# Nanobody edits at a helical site on ribosomal protein uL29

Target, large ribosomal subunit protein uL29 from Katanobacteria (possibly one domain of it): MELKEIRNKSIEELNETVKDLKKQIEDSMEGIILGKDKNLRKVRAIRKDLARVLTVKNEQEKENSIVKNEEESE

Starting nanobody: QVQLVESGGGLVQTGDSLRLSCAASGRTSSLFGMGWFRQAPGKERELVAAIIVTFDFAYYADFAKGRFTISRDNAKNMLYLRMSSLKPEDTAVYYCAAADEQGNLTNPENYDYWGQGTQVTVSS

Predicted structure:
């Protein structure tokens, strides 16, 4: 998942993406514990995507706070 | 090539808490997983909890969820099992185990190294 694609998402879309990625990680790790899945590289990739999504979400929350404060000052 | 030594077992009352410890030594840097198993008289050895060493992800048997916590201290090569709200049916010998290779961590046959076991007895 590219950073630009993530940056085009709304806050609502980012929240859903976080939930989906967390679920994918949990399901994959359980599969690895149970011996149903061997693909640790996939889990590492999903965790990397989750970190990127969380970074963008934090940036948007900061930007929304800045815009809101500027509107109030005017 | 990995040695495991359990400690912390004993006789406790229903409702008590107890922490089991497992000291690991030897070639521990290549382990895939570690876990706690228990065996009550007349029963087969069963999983209590397992952890994948590199991902800090824990898996619990249904009877352990909400009452037991597995944790690992990588710097000290220690594995822990904190047990709370203990019941007489938790009475068993508890074993620390470690696996070199990826596999089903709920299956005792996939573990290469075992401790001696520590007895936990929960009186009513």
């Amino acid at each position: 998942m590219e950073l630009k694609e993530i940056r085009n998402k709304s806050i609502e879309e980012l929240n859903e993406t976080v939930k989906d990625l967390k679920k994918q990680i949990e399901d994959s790790m359980e599969g690895i514990i149970l011996g149903k899945d061997k693909n640790l590289r996939k889990v590492r990739a999903i965790r990397k995507d989750l970190a990127r999504v969380l970074t963008v979400k934090n940036e948007q929350e900061k930007e929304n706070s800045i815009v809101k404060n500027e509107e109030e000052s005017e | 090539q990995v040695q495991l030594v359990e400690s912390g077992g004993g006789l406790v009352q229903t409702g008590d808490s107890l922490r089991l410890s497992c000291a690991a030594s030897g070639r521990t840097s290549s382990l895939f997983g570690m876990g706690w198993f228990r065996q009550a008289p007349g029963k087969e050895r069963e999983l209590v909890a397992a952890i994948i060493v590199t991902f800090d992800f824990a898996y619990y048997a249904d009877f352990a969820k909400g009452r037991f916590t597995i944790s690992r201290d990588n710097a000290k090569n220690m594995l822990y099992l904190r047990m709370s709200s203990l019941k007489p049916e938790d009475t068993a010998v508890y074993y620390c185990a470690a696996a070199d290779e990826q596999g089903n961590l709920t299956n005792p046959e996939n573990y290469d190294y075992w401790g001696q076991g520590t007895q936990v007895t929960v009186s009513s």

The site was mostly helical. It presented the target's hydrophobic Met29, Ile32, Ile33, Leu34, Leu40 and Val43, with Gly35 and Lys38 in a loop and Arg44 and Arg47 alongside. The nanobody met it mainly through CDR2 and CDR3.

All structures and effects on binding here were computed by a structure prediction model, and none was measured. Each design was made from, and compared with, the best one so far, called the reference. Edits always refer to the nanobody, which is numbered sequentially along its chain.

## CDR2 and CDR3 around the target's Met29 and Ile33

Given Ile52→Val + Phe57→Tyr, design 1 was expected to surpass the starting nanobody in binding. The shorter Val52 still lay against target Met29 and Ile33 but no longer reached Ile32, while Tyr57 kept Met29 and let go of Ile33. Gln102 picked up target Leu40. These contacts did not clearly explain the gain. Both edits were carried forward in the new reference.

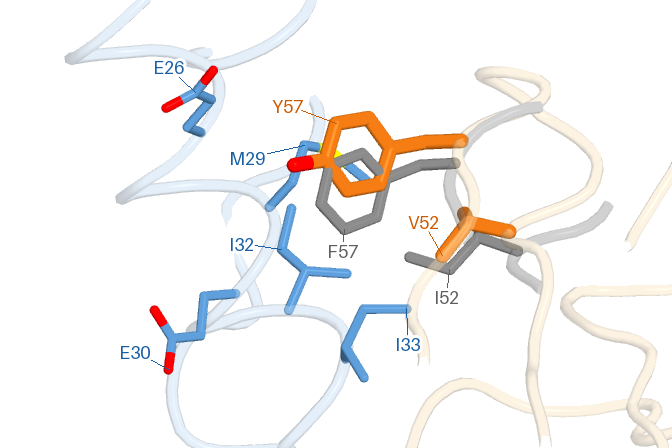
Phe57→Tyr and Ile52→Val with target Glu26, Met29, Glu30, Ile32 and Ile33; close-ups show old side chains gray, new ones orange and target residues blue. Only one of the repeated predictions is pictured each time, with dashes for its possible hydrogen bonds; some don't hold up in repeat predictions, and the text doesn't count them.

Modelling suggested that Tyr59→Phe + Leu105→Tyr had little effect on recognition, so the reference stayed. Both positions still rested on target Ile33, and 105 kept its backbone hydrogen bond to that residue. A bond between backbones can survive a side-chain swap, which may explain the tolerance.

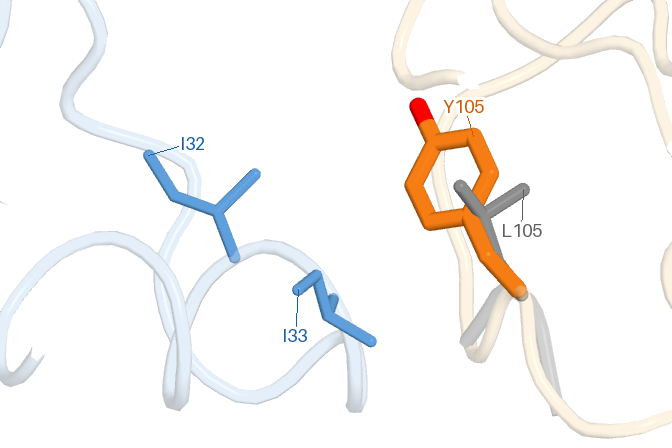
Leu105→Tyr with target Ile32 and Ile33.

For Leu31→Ile + Asn104→Phe, the predicted takeaway was that binding deteriorated sharply. The design could not be placed reliably on the target. Leu31 had made no lasting contact, whereas Asn104 had hydrogen-bonded to the backbone of target Leu34. A phenyl ring cannot do that, making position 104 the likelier cause.

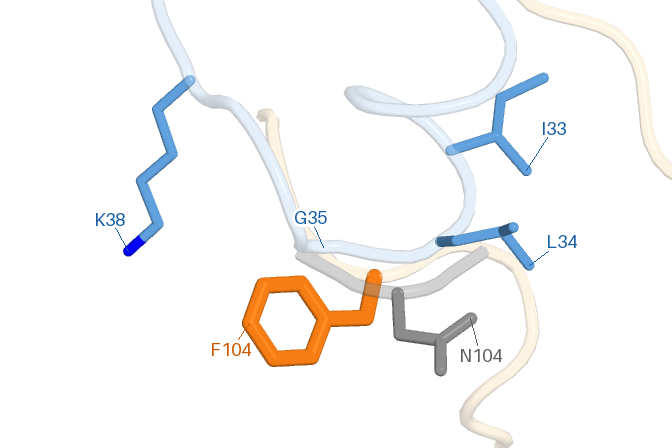
Asn104→Phe with target Ile33, Leu34, Gly35 and Lys38.

## The target's Arg44 and the neighbouring hydrophobic face

The predicted effect of Thr54→Glu + Glu101→Arg was stronger binding. Thr54 had only grazed target Arg44, but the longer, negatively charged glutamate formed a salt bridge with it. Position 101 had no steady contact before or after, so the bridge was the more plausible source, though the edits were not separated. This design became the reference.

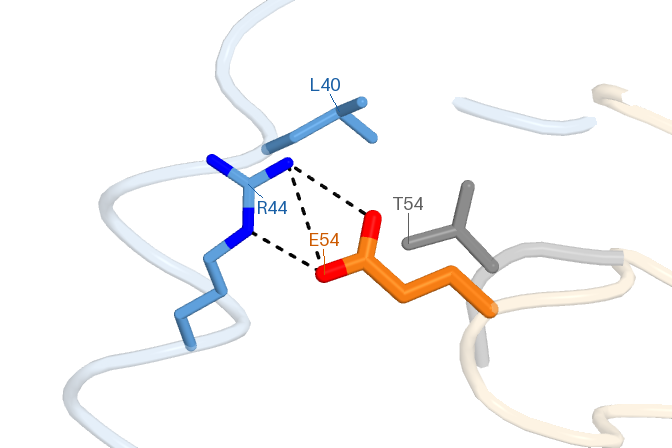
Thr54→Glu with target Leu40 and Arg44.

Tyr57→Gly + Asn104→Phe gave what was predicted to be a much worse binder. Without a side chain, position 57 only brushed target Met29, which its ring had covered. Phe104 lay against target Leu34 and Gly35 but lacked the asparagine's hydrogen bond. Either loss could have mattered.

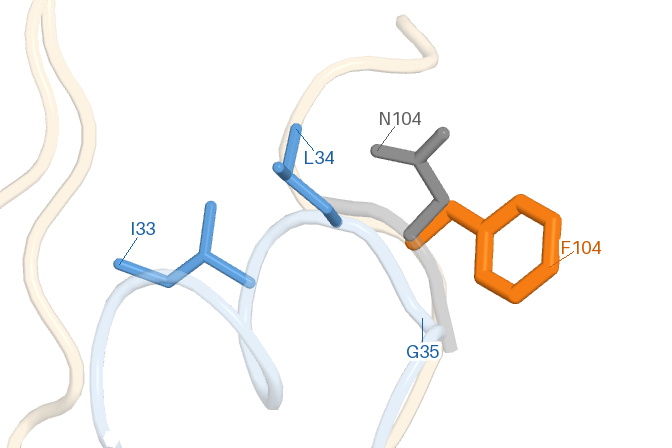
Asn104→Phe with target Ile33, Leu34 and Gly35.

With Glu54→Asp + Phe55→Tyr, design 6 was expected to fall far short of the reference. Aspartate kept the charge but, being a carbon shorter, lost the bridge to target Arg44. Tyr55 hydrogen-bonded to that arginine and retained Phe55's packing against target Met29, Leu40, Val43 and Arg47. The new bond apparently could not compensate, and a hydroxyl may also have suited this largely nonpolar spot poorly.

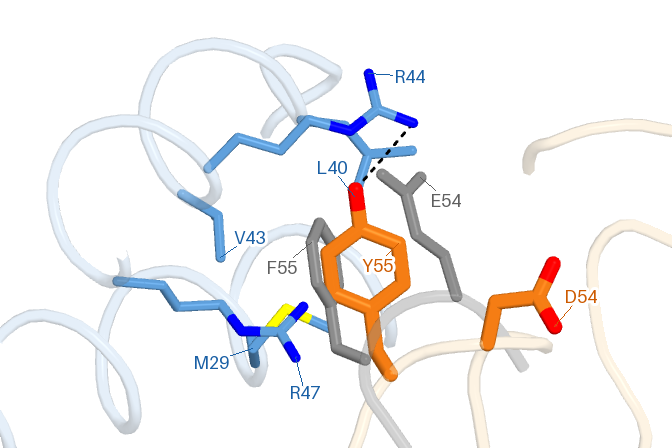
Phe55→Tyr and Glu54→Asp with target Met29, Leu40, Val43, Arg44 and Arg47.

The model suggested that Phe55→Gln + Tyr57→Met + Gln102→Arg + Leu105→Pro severely hindered recognition. No dependable binding arrangement emerged. The edits removed both rings from target Met29, put a positive charge near target Lys38, and took away the backbone NH at 105, a possible donor to target Ile33. Their separate costs were unknown.

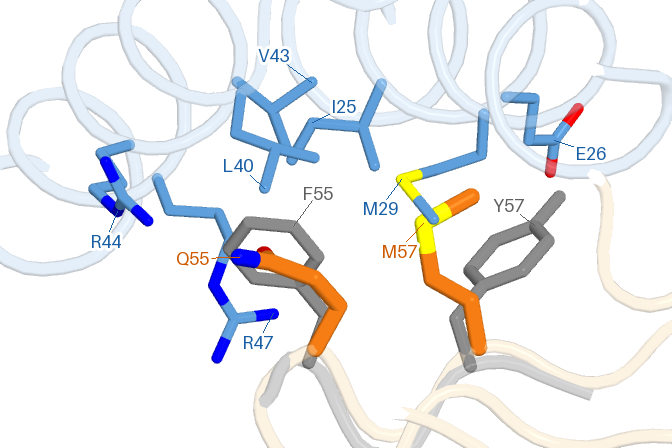
Phe55→Gln and Tyr57→Met, laid onto the earlier design's pose, with target Ile25, Glu26, Met29, Leu40, Val43, Arg44 and Arg47.

The computed verdict on Val52→Leu + Glu54→Gln was that binding declined. Leu52 traded target Met29 for Ile32 while keeping Ile33. Gln54 had the length to reach target Arg44 but offered only a neutral hydrogen bond, suggesting that charge mattered as well as reach.

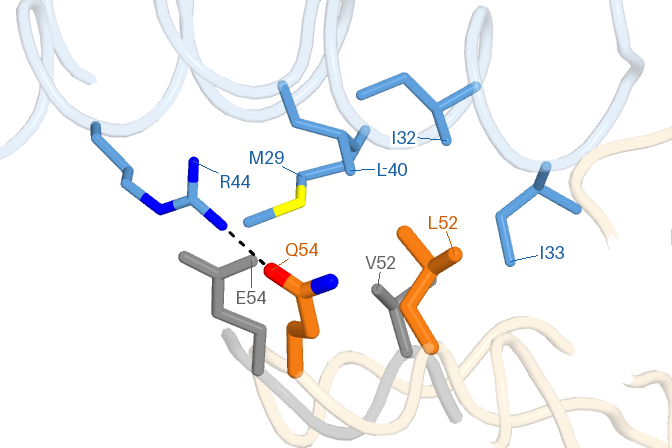
Val52→Leu and Glu54→Gln with target Met29, Ile32, Ile33, Leu40 and Arg44.

## The target's Ile32 to Lys38 stretch

Phe32→Met + Tyr59→Arg + Gly103→Ala + Asn104→Glu was predicted to make binding much weaker. Arg59 gained a salt bridge to target Glu30, and Ala103 stayed peripheral, like the glycine. However, the nanobody's Met32 lost the ring's contact with target Ile32. Glu104 also lost the hydrogen bond to the backbone of target Leu34, as expected of a carboxylate that cannot donate one. The added bridge did not offset the combined changes.

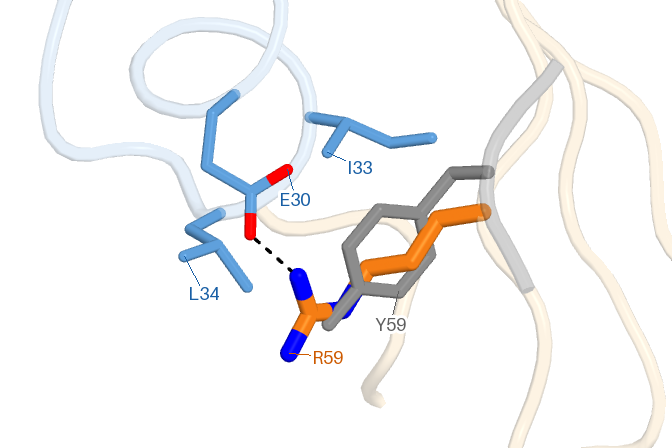
Tyr59→Arg with target Glu30, Ile33 and Leu34.

Tyr57→Leu + Tyr59→Phe + Asn104→Phe + Thr106→Met was modelled as probably binding far worse. Its position on the target was too uncertain to read contacts. Phe59 had been tolerated earlier and Thr106 had been marginal, so suspicion fell on losing the ring against target Met29 and, again, the amide at 104.

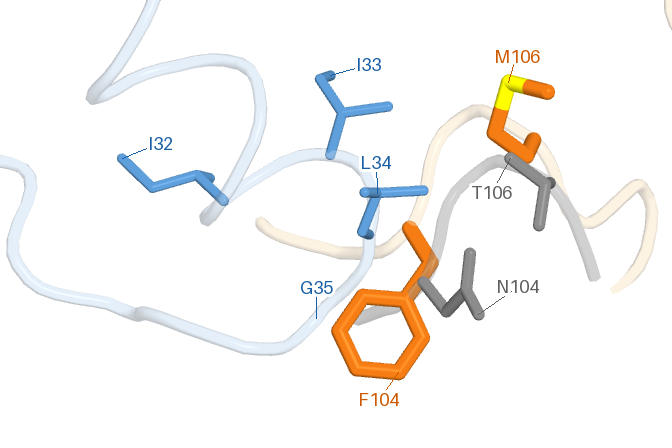
Asn104→Phe and Thr106→Met with target Ile32, Ile33, Leu34 and Gly35.

Given Tyr59→Asp + Gly103→Asn, design 11 was expected to roughly equal the reference, which was retained. Asp59 still touched target Ile33, and Asn103 only skimmed target Ile32, Ile33 and Gly35, as glycine had. Both positions seemed to lie at the rim, where polar groups can remain in water.

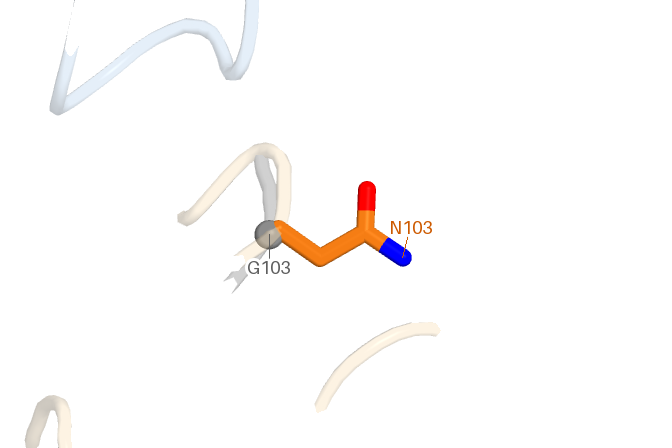
Gly103→Asn, with no target residue close enough to be drawn.

Predictions indicated that Val52→Ser + Tyr59→Arg + Gln102→Arg + Leu105→Phe greatly impaired recognition. The model found no convincing placement. Serine put a polar group where valine had met target Met29 and Ile33. Arginine replaced a glutamine that had bonded to the backbone of target Asp37 and lain against Lys38, risking charge repulsion. Neither explanation was tested alone.

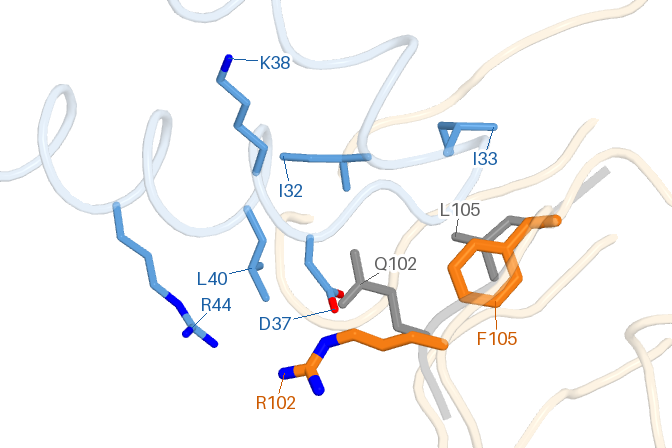
Gln102→Arg and Leu105→Phe with target Ile32, Ile33, Asp37, Lys38, Leu40 and Arg44.

For Phe32→Leu + Tyr57→Phe + Asn104→Ser + Leu105→Asp, the forecast was a large deterioration in binding. Phe57 spread over target Glu26, Met29 and Ile33, and Asp105 preserved the backbone bond. But the nanobody's Leu32 lost hold of target Ile32, and the short Ser104 bonded to the backbone of target Ile33 instead of Leu34. Those changes, or the new charge against Ile33, may have been responsible.

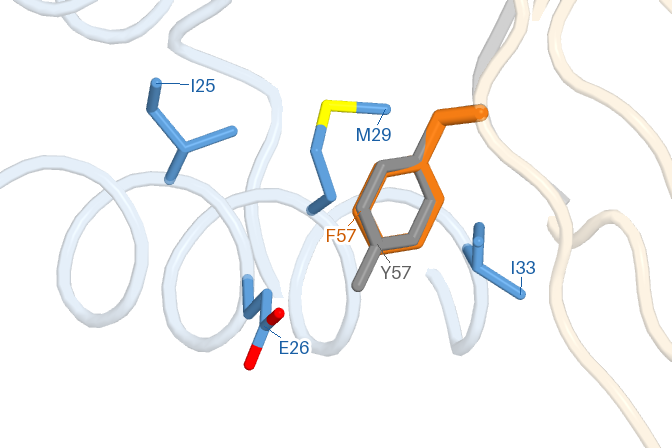
Tyr57→Phe with target Ile25, Glu26, Met29 and Ile33.

## The nanobody's loops and the Arg44 side of the site

The likely effect of Ser29→Asp + Gly33→Ala + Ala58→Pro + Asp100→Val was stronger predicted binding. None of these nanobody positions touched the target steadily before or after, although Leu105 regained packing against target Ile33. Alanine and proline restrict backbone motion and may have steadied the loops, but the contacts left the gain largely unexplained. All four edits entered the reference.

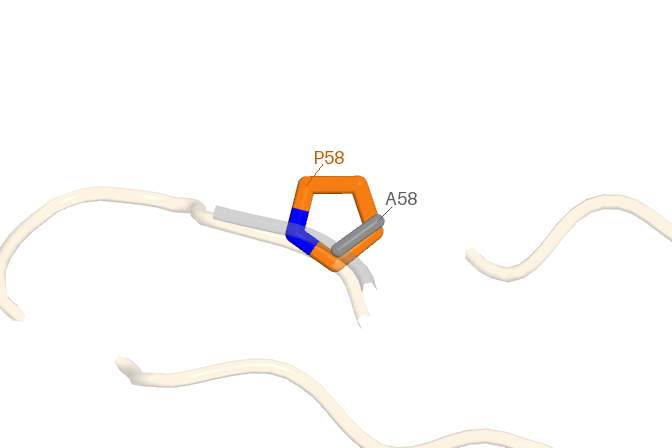
Ala58→Pro, with no target residue close enough to be drawn.

On this background, Glu54→Asp + Phe55→Tyr was predicted to make a far worse binder. Asp54 had no steady contact in place of the bridge to target Arg44. Tyr55 kept most of the ring's packing but left Arg44, bonding instead to the backbone of target Leu40. As in design 6, an extra hydrogen bond did not appear to replace the ion pair.

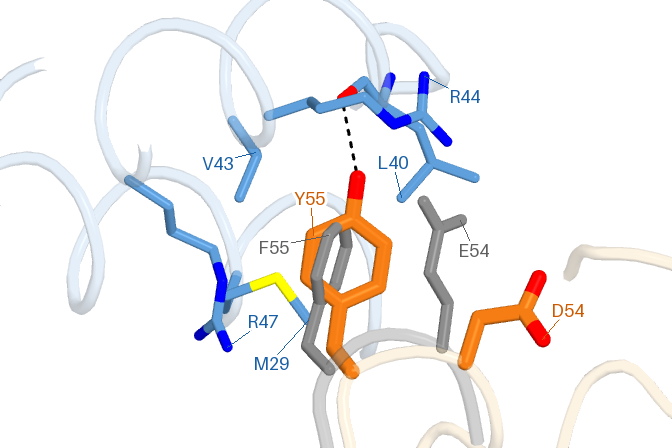
Phe55→Tyr and Glu54→Asp with target Met29, Leu40, Val43, Arg44 and Arg47.

With Glu54→Gln + Gly103→Asp, design 16 was expected to fall short of the reference in binding. The bridge to target Arg44 again became a hydrogen bond, while Asp103 stayed at the margin. Gln102 and Asn104 recovered bonds to the target backbone that the reference had lost, yet these did not suffice. A second decline with Gln54, paired with a different edit, supported a role for the charge.

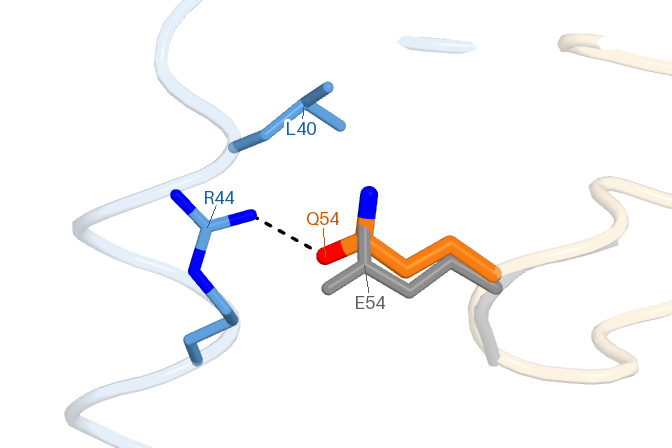
Glu54→Gln with target Leu40 and Arg44.

## What the predictions favored

The best overall was design 14, predicted to bind far better than the start, with a confidently modelled interface. It carried Ser29→Asp + Gly33→Ala + Ile52→Val + Thr54→Glu + Phe57→Tyr + Ala58→Pro + Asp100→Val + Glu101→Arg.

Its sequence: QVQLVESGGGLVQTGDSLRLSCAASGRTDSLFAMGWFRQAPGKERELVAAIVVEFDYPYYADFAKGRFTISRDNAKNMLYLRMSSLKPEDTAVYYCAAAVRQGNLTNPENYDYWGQGTQVTVSS

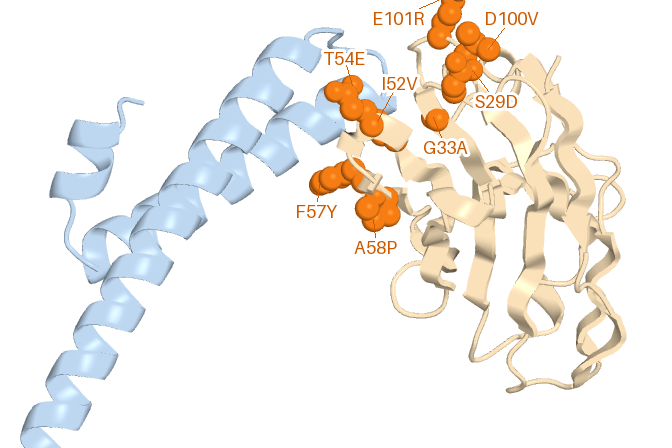
The whole final complex, with the target pale blue, the nanobody pale orange and side chains that differ from the start as orange spheres.

The predictions favored hydrophobic cover for the target's helical face. The nanobody's Phe55 lay among target Met29, Leu40, Val43 and the two arginines. A compact Val52 and an aromatic Tyr57 covered target Met29 and Ile33, and the nanobody's Phe32 met target Ile32 and Leu40. Beside this patch, target Arg44 was best served by glutamate at 54, which had both reach and negative charge.

In CDR3, the predictions favored Gln102 against target Lys38 and Leu40, Asn104 against target Leu34, and a backbone at 105 free to bond with target Ile33. Every design replacing Asn104 fared much worse, though its hydrogen bond was absent from the best design and so may not be the whole reason. Positions 59 and 103 appeared more permissive.

The changes to avoid, all inferred from combined edits, were shortening or neutralizing Glu54, replacing Phe32, Phe55 or Asn104, removing the ring at 57, and placing arginine at 102.